Varying a minibinder against an HxlR family regulator

A phenylalanine flanked by an arginine and a glutamine gave an aromatic landmark to this site on the target, an HxlR family transcriptional regulator from Pseudomonadota. All structures and effects described here came from computed predictions of the interface, not from measurements.

Target sequence: MSDIPTKKTDFKAMPTYAFCPVITALEVIGERWVILILRDLLRNPTRRFQDLQDSLKGCAPSTLSTRLKALEAHGLIERRLYEQHPPRLEYLLTVKGRAVGPVVASLRDWGLQLQAEDPDSQSPV

Starting binder, 93 residues: MSELEKLAKEAVKYAEDMDDMYSIVMYYSFQISDDEDFVELLAYLLFYRKKKVGDEYKEFYEFVREFLKDNGLEKYIGFLEDKFEELVEEDEQ

Modelled complex:
Amino acid sequence: MSDIPTKKTDFKAMPTYAFCPVITALEVIGERWVILILRDLLRNPTRRFQDLQDSLKGCAPSTLSTRLKALEAHGLIERRLYEQHPPRLEYLLTVKGRAVGPVVASLRDWGLQLQAEDPDSQSPV
Amino acid sequence: MSELEKLAKEAVKYAEDMDDMYSIVMYYSFQISDDEDFVELLAYLLFYRKKKVGDEYKEFYEFVREFLKDNGLEKYIGFLEDKFEELVEEDEQ
Repeated sequence: MSDIPTKKTDFKAMPTYAFCPVITALEVIGERWVILILRDLLRNPTRRFQDLQDSLKGCAPSTLSTRLKALEAHGLIERRLYEQHPPRLEYLLTVKGRAVGPVVASLRDWGLQLQAEDPDSQSPV
Repeated sequence: MSELEKLAKEAVKYAEDMDDMYSIVMYYSFQISDDEDFVELLAYLLFYRKKKVGDEYKEFYEFVREFLKDNGLEKYIGFLEDKFEELVEEDEQ
């Protein structure tokens, strides 16, 4: 027997995992470095792998590669081949990916509030 | 030589630094859908990188090993290393 949910009131108060939009967003941006990659691509029209690695101090190259593959699979970034011999890639936001801008801005604003409450805290990236 | 070896040899021939090696791996990780073929290409990339830069290839080797782990291909590390060792041995006679 399921719990005794009453009709509309209980369903409004207790969304399922599949219906929670915050969980949906976290499946995309919840891994370390992802938001910072998106921020860097919002600020720069295109980036090479090395540019992102330099911007993300402490991100191992294999970790960066995994994050880029996942972001591409979600349709938030695309790769552009700008040289064939050897194949050289740069990364840029898709139209869908640029929609993350307000999310990044909100995180920055909240981070500024947190920094004002604890002046010893600094974000190195 | 195989088509995978030709691709790797050509790519490494023009690669100037580790950023080029990262791009080569990222590019072929999407161009080659068969995991064994992709890992075989990585072995050729490693071999030709070693031939081109000597002991400096070890930075690329560490990246390739970690890349396989992080991309769900850890089970192929043994295959990679076996193929790489085979290529080195054949080159040395």

The binder faced the target mainly through its second helix, including positions 19 to 30, and its fourth, including positions 63 to 71. Each variant mutated the working design, meaning the best binder so far, and was compared with it.

1. The first mutation was D to E at position 19, where aspartate formed a salt bridge with target R48 and a hydrogen bond to the backbone of target Q50. According to the structural model, it left binding essentially unaffected. The glutamate kept the salt bridge and traded the backbone bond for packing against R48, perhaps an even exchange. It was not carried forward.

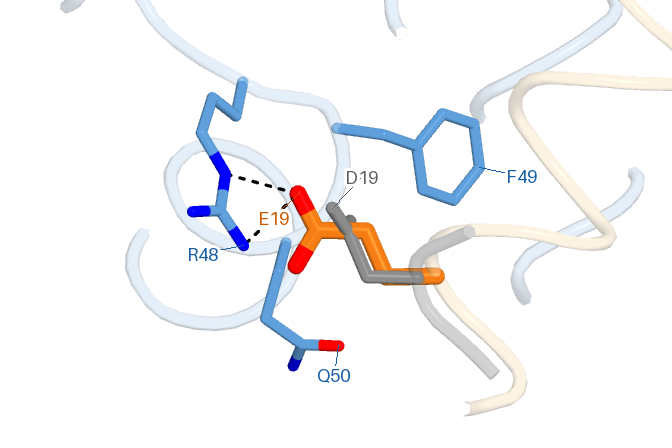
D to E at position 19, with the old side chain gray, the new one orange and target R48, F49 and Q50 blue. Each close-up shows one of several predicted models, with close polar atoms joined by dashes; only those that persist from model to model count as bonds in the text.

2. S to Q at position 23 replaced a serine that only grazed target P87, R88 and L89. The change was predicted to hurt binding severely. The binder could no longer be placed reliably, leaving no contacts to interpret, although glutamine may have been too long for the space.

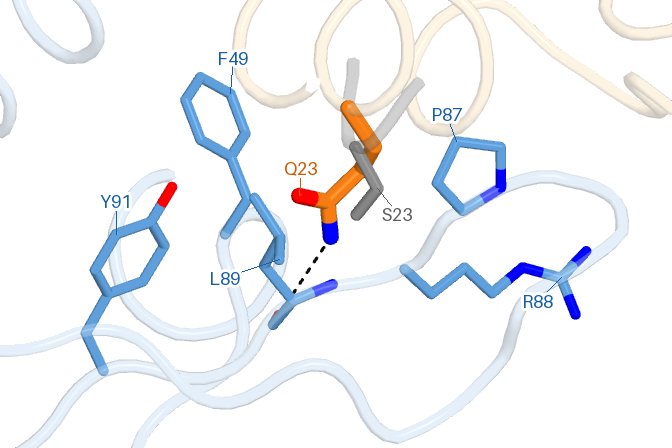
S to Q at position 23, near target P87, R88 and L89.

3. This variant combined Y to R at position 22, Y to A at position 28 and F to Y at position 30. Binder Y22 had rested on target F49 and P61, Y28 had brushed target P87, and F30 had leaned on target R79. With the working design as the baseline, predicted affinity fell sharply. No dependable complex emerged. Putting a charge against the nonpolar F49 and P61 was one plausible cause.

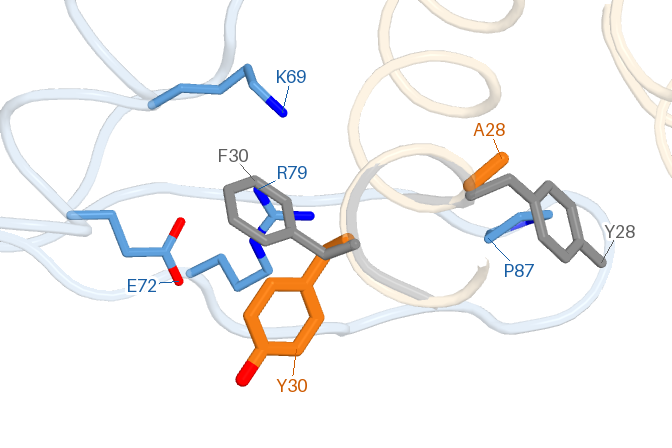
F to Y at position 30 and Y to A at position 28, overlaid on the earlier design's pose near target R79 and P87.

4. Next came D to Y at position 20, M to Y at position 26 and Y to F at position 27. The aspartate had paired with target R88, the methionine had contacted target S65, K69 and R79, and the tyrosine had covered target L81, P87 and L89. The predicted call was much worse. The binding geometry became uncertain, possibly through loss of the salt bridge or crowding by the new rings.

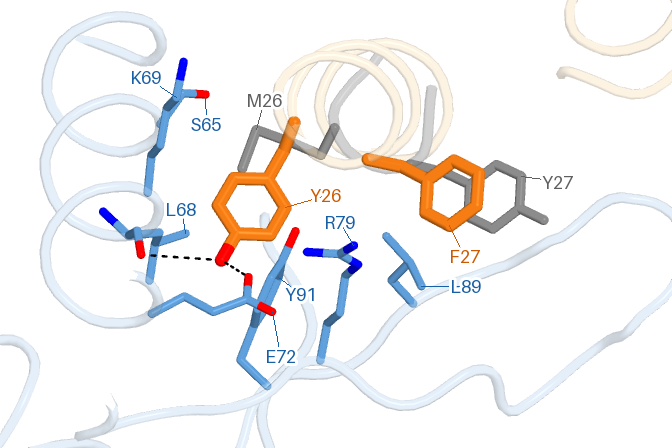
M to Y at position 26 and Y to F at position 27, near target S65, K69, R79 and L89.

5. D to E at position 19 was joined by M to V at position 26 and F to L at position 30, altering residues that touched target R48, Q50, S65, K69 and R79. The binder bearing them greatly underperformed the working design in the prediction and found no reliable placement. Since E19 alone had been neutral, suspicion fell on the smaller side chains at 26 and 30.

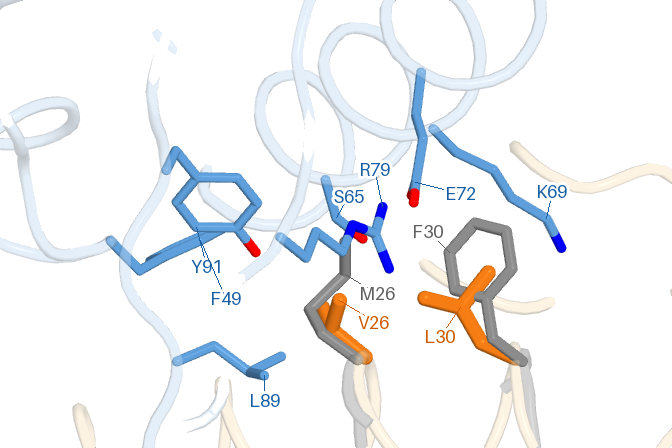
M to V at position 26 and F to L at position 30, near target S65, K69 and R79.

6. This variant carried S to N at position 23, F to S at position 30 and D to E at position 70. The serine had skimmed target P87 to L89, the phenylalanine had lain against target R79, and the aspartate had hydrogen-bonded to target S62. According to the model, the mutations increased binding, and all three entered the working design. Binder N23 met target R88 and bonded to the target's L89 backbone, while S30 hardly reached R79. Binder E70 bonded to target S62, T66 and the T63 backbone. The added polar contacts probably helped, though no mutation could be credited alone.

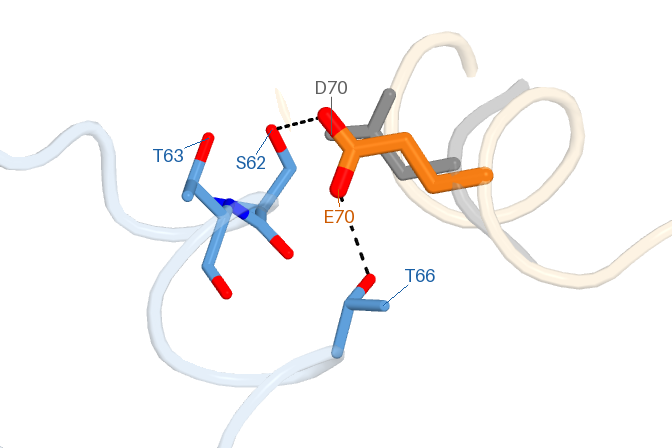
D to E at position 70, near target S62, T63 and T66.

7. D to Q at position 20, I to M at position 24 and E to Y at position 70 followed. The first two residues had packed against target P86, the aspartate also pairing with target R88, and the glutamate had bonded to target S62, T63 and T66. Relative to the working design, predicted affinity dropped steeply. No trustworthy arrangement was found, perhaps because both carboxylates were gone.

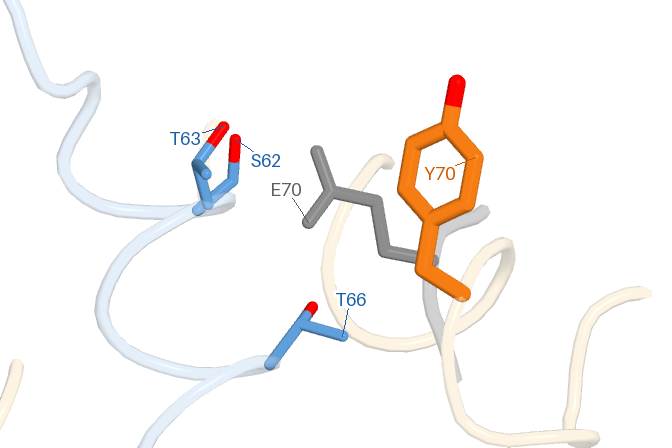
E to Y at position 70, near target S62, T63 and T66.

8. S to E at position 2, which had no steady target contact, accompanied M to E at position 26 and E to D at position 70. The methionine had touched target S65 and R79, and the glutamate target S62, T63 and T66. The computed verdict was far worse. Binder E26 gained a salt bridge to R79 and a hydrogen bond to S65, but D70 reached only S62. The cost of burying a charge, the shorter reach at 70, or both may have outweighed the new bonds.

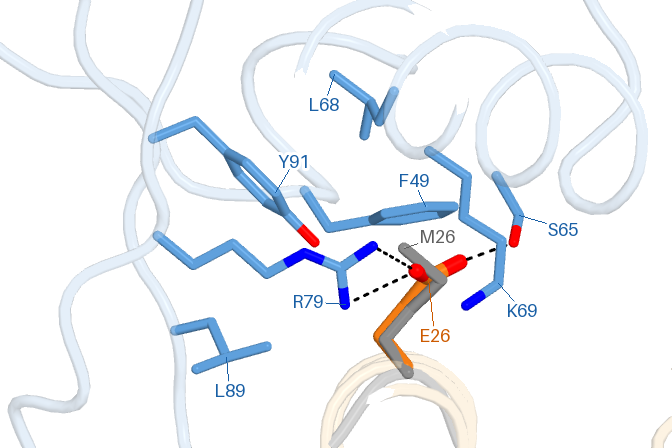
M to E at position 26, near target F49, S65 and R79.

9. The next mutations were N to Y at position 23, M to Q at position 26 and E to T at position 70. The asparagine had engaged target R88 and L89, the methionine target S65 and R79, and the glutamate target S62, T63 and T66. This binder was predicted to fall far short of the working design. Its position on the target was unresolved, with a bulky ring at 23 among several possible causes.

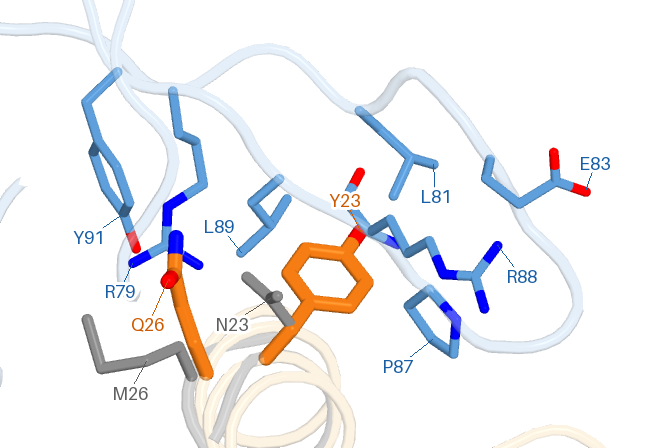
N to Y at position 23 and M to Q at position 26, overlaid on the earlier design's pose near target R79, R88 and L89.

10. D to E at position 19 was tried alone again, now in a design whose aspartate simply rested against target Q50. According to the model, it greatly increased binding, and it was kept. The glutamate packed against target R48 and Q50 and hydrogen-bonded to the backbones of target F49 and Q50, although binder N23 and Y27 lost contacts with target L89. The same mutation had been neutral earlier, so its extra reach apparently mattered in a background where aspartate had lost its polar bonds.

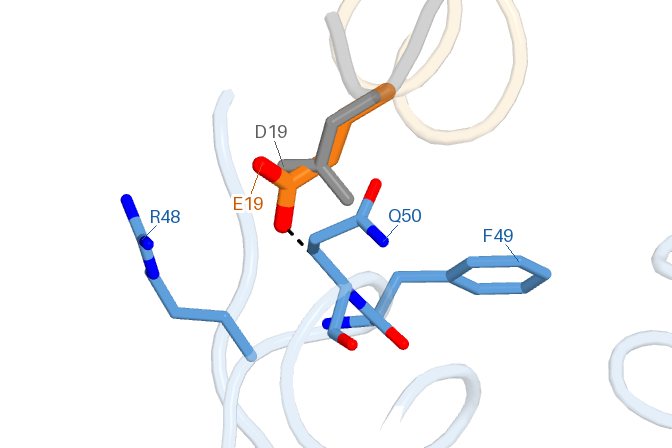
D to E at position 19, near target R48, F49 and Q50.

11. Y to L at position 22 replaced the ring lying across target F49 and P61. The change hurt predicted binding badly. Leucine touched F49 but not P61, and binder E19 lost its bond to the F49 backbone. Being hydrophobic seemed insufficient here: the broad ring probably spanned the patch and steadied its neighbor.

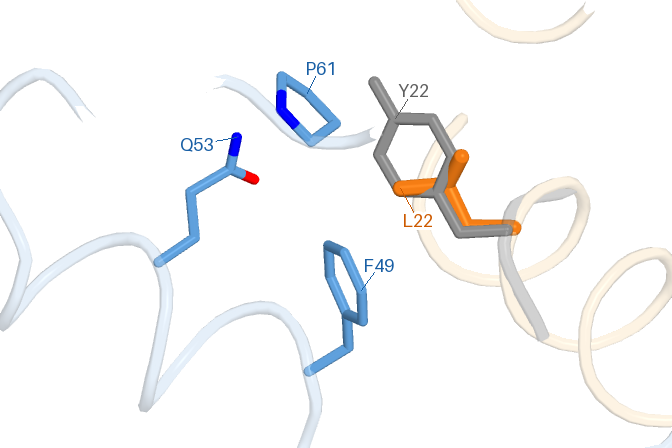
Y to L at position 22, near target F49, Q53 and P61.

12. This variant made A to N at position 11, in the first helix, S to D at position 29 and F to Y at position 63. The alanine had grazed target P86, the serine had hydrogen-bonded to target K69, and the phenylalanine had covered target P61, S62 and S65. Against the working design, the set raised predicted affinity and was carried forward. Binder D29 formed a salt bridge with K69, Y63 added a hydrogen bond to S65, and E70 gained one to target T63. Binder N11 stayed peripheral, while Y14 left target H85 and P86. Adding polar bonds while preserving the ring at 63 plausibly explained the joint gain.

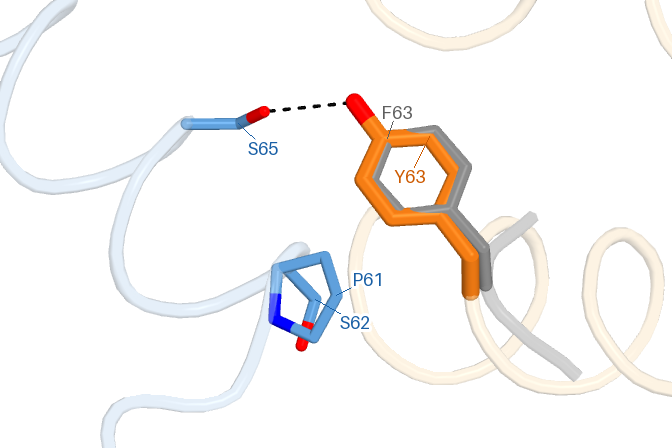
F to Y at position 63, near target P61, S62 and S65.

13. N to E at position 11 came with Y to M at positions 22 and 28. The asparagine had brushed target P86 and P87, Y22 had covered target F49 and P61, and Y28 had rested on target P87. The predicted call was worse. Binder E11 bonded to target H85 and M22 kept both partners, but M28 lost steady contact and S30 lost a hydrogen bond it had developed with target R79. Giving up aromatic packing may have cost more than the new bond supplied.

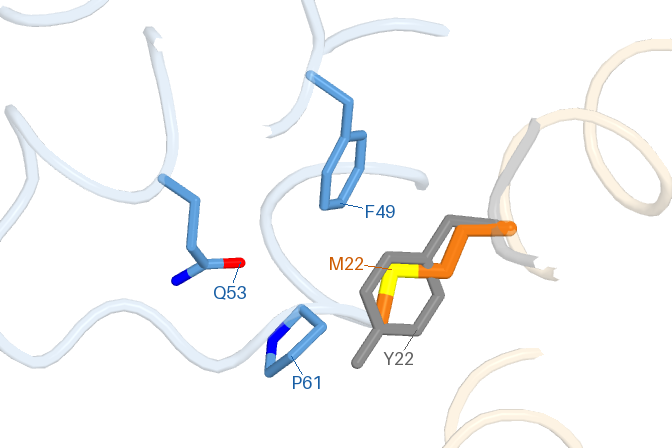
Y to M at position 22, near target F49, Q53 and P61.

14. E to K at position 16, in a loop, was combined with Y to M at position 22 and N to E at position 23. The glutamate had formed a salt bridge with target R88, the asparagine had packed against that arginine, and the tyrosine had met target F49 and P61. In the model, this binder performed far below the working design and had no convincing placement. Repulsion between the new lysine and R88 was a reasonable suspect, though never isolated.

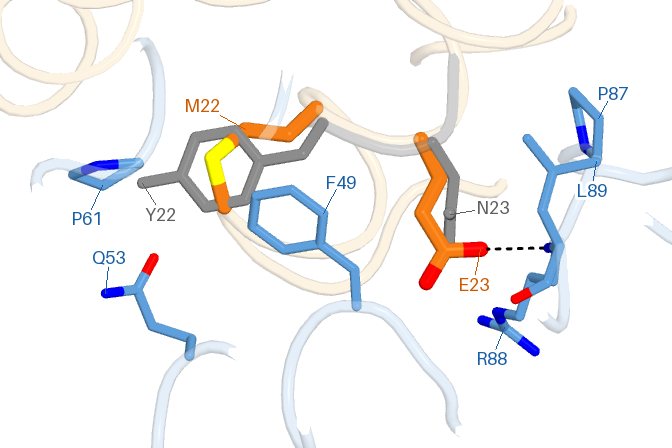
N to E at position 23 and Y to M at position 22, near target F49, P61, R88 and L89.

15. E to Q at position 70 removed the charge from a side chain bonded to target S62, T63 and T66. According to the model, binding was about the same, and the working design kept E70. Glutamine lost T63 but still bonded to S62 and T66, suggesting that length and hydrogen bonding mattered more than charge.

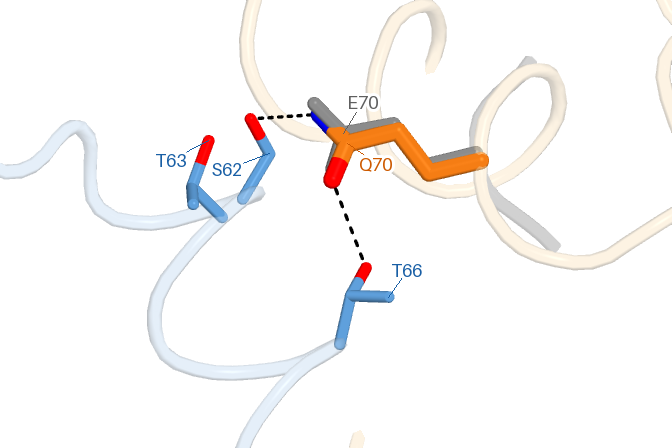
E to Q at position 70, near target S62, T63 and T66.

16. This variant had E to S at position 19, Y to T at position 22 and E to H at position 66. Binder E19 had by now paired with target R48 as well as the adjoining backbone, Y22 had covered target F49 and P61, and E66 had skimmed target S62. The changes were predicted to hurt binding heavily. The serine retained only target Q50 and the threonine only F49, while the histidine remained marginal. Binder E16 also lost its salt bridge to target R88. Shortening both 19 and 22 probably loosened this part of the interface.

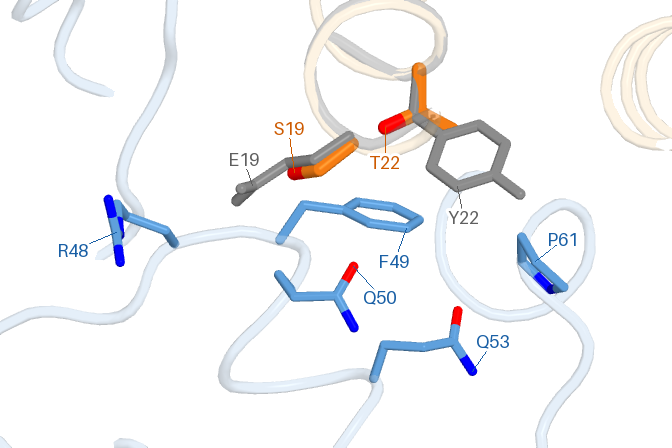
E to S at position 19 and Y to T at position 22, near target R48, F49, Q50 and P61.

17. N to D at position 23, Y to F at position 63 and E to D at position 70 were made together. The asparagine had touched target R88, the tyrosine had bonded to target S65, and the glutamate to target S62, T63 and T66. With the working design as the baseline, predicted affinity was much lower. Binder D23 gained a salt bridge to target R48 and a bond to the target's L89 backbone, but F63 lost the S65 bond and D70 scarcely reached its partners. Losses along the fourth helix seemed to outweigh the gains.

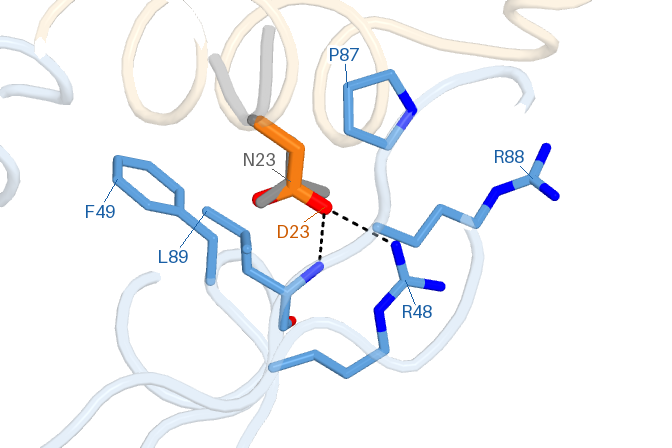
N to D at position 23, near target R48, R88 and L89.

18. E to N at positions 19 and 70 accompanied Y to F at position 63. Binder E19 had engaged target R48 to Q50, E70 target S62, T63 and T66, and Y63 target P61, S62 and S65. The binder bearing these mutations was predicted to underperform the working design. Its N19 touched only Q50, N70 held only T66, and F63 packed without the hydrogen bond. Shorter reach and the missing hydroxyl were the likely reasons, in unknown proportions.

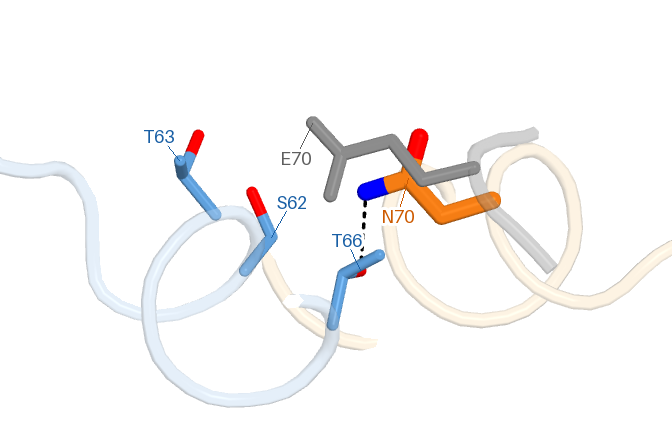
E to N at position 70, near target S62, T63 and T66.

The best design overall was variant 12, which carried N11, E19, N23, D29, S30, Y63 and E70. Its interface was modelled with confidence, and it was predicted to bind far better than the starting binder.

Final sequence: MSELEKLAKENVKYAEDMEDMYNIVMYYDSQISDDEDFVELLAYLLFYRKKKVGDEYKEFYEYVREFLKENGLEKYIGFLEDKFEELVEEDEQ

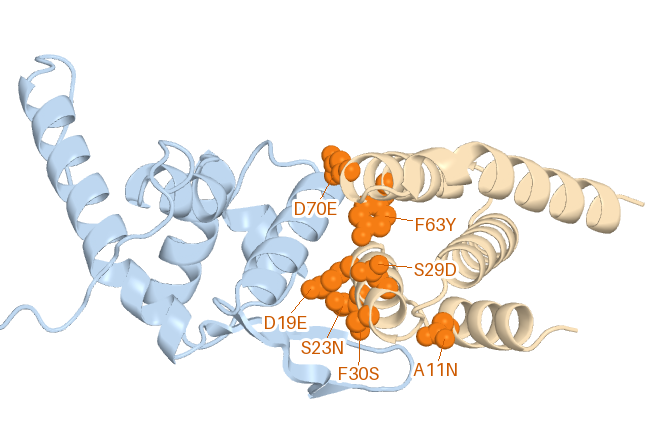
The whole final complex, with the target pale blue, the binder pale orange and side chains that differ from the start as orange spheres.

On the binder's second helix, the predictions favored glutamate at position 19 to reach target R48 and the adjoining backbone, a benefit that depended on the surrounding sequence, and tyrosine at 22 to span target F49 and P61. On the fourth, they favored a long hydrogen-bonding side chain at 70, either glutamate or glutamine, facing target S62 and T66. Tyrosine at 63 for target S65, aspartate at 29 for target K69, asparagine at 23 and serine at 30 were supported only in combinations. The preferred design also retained acids at 16 and 20 beside target R88, methionine at 26 against target S65, and nonpolar packing from 24, 27 and 28 around target P87.

The clearest things to avoid were leucine at 22 and glutamine at 23. Combined mutations also argued against shorter side chains at 19 and 70, other large residues at 23, replacing the methionine at 26, and removing the acids facing target R88. A new salt bridge was no assurance of better predicted binding when established contacts were lost in the same variant.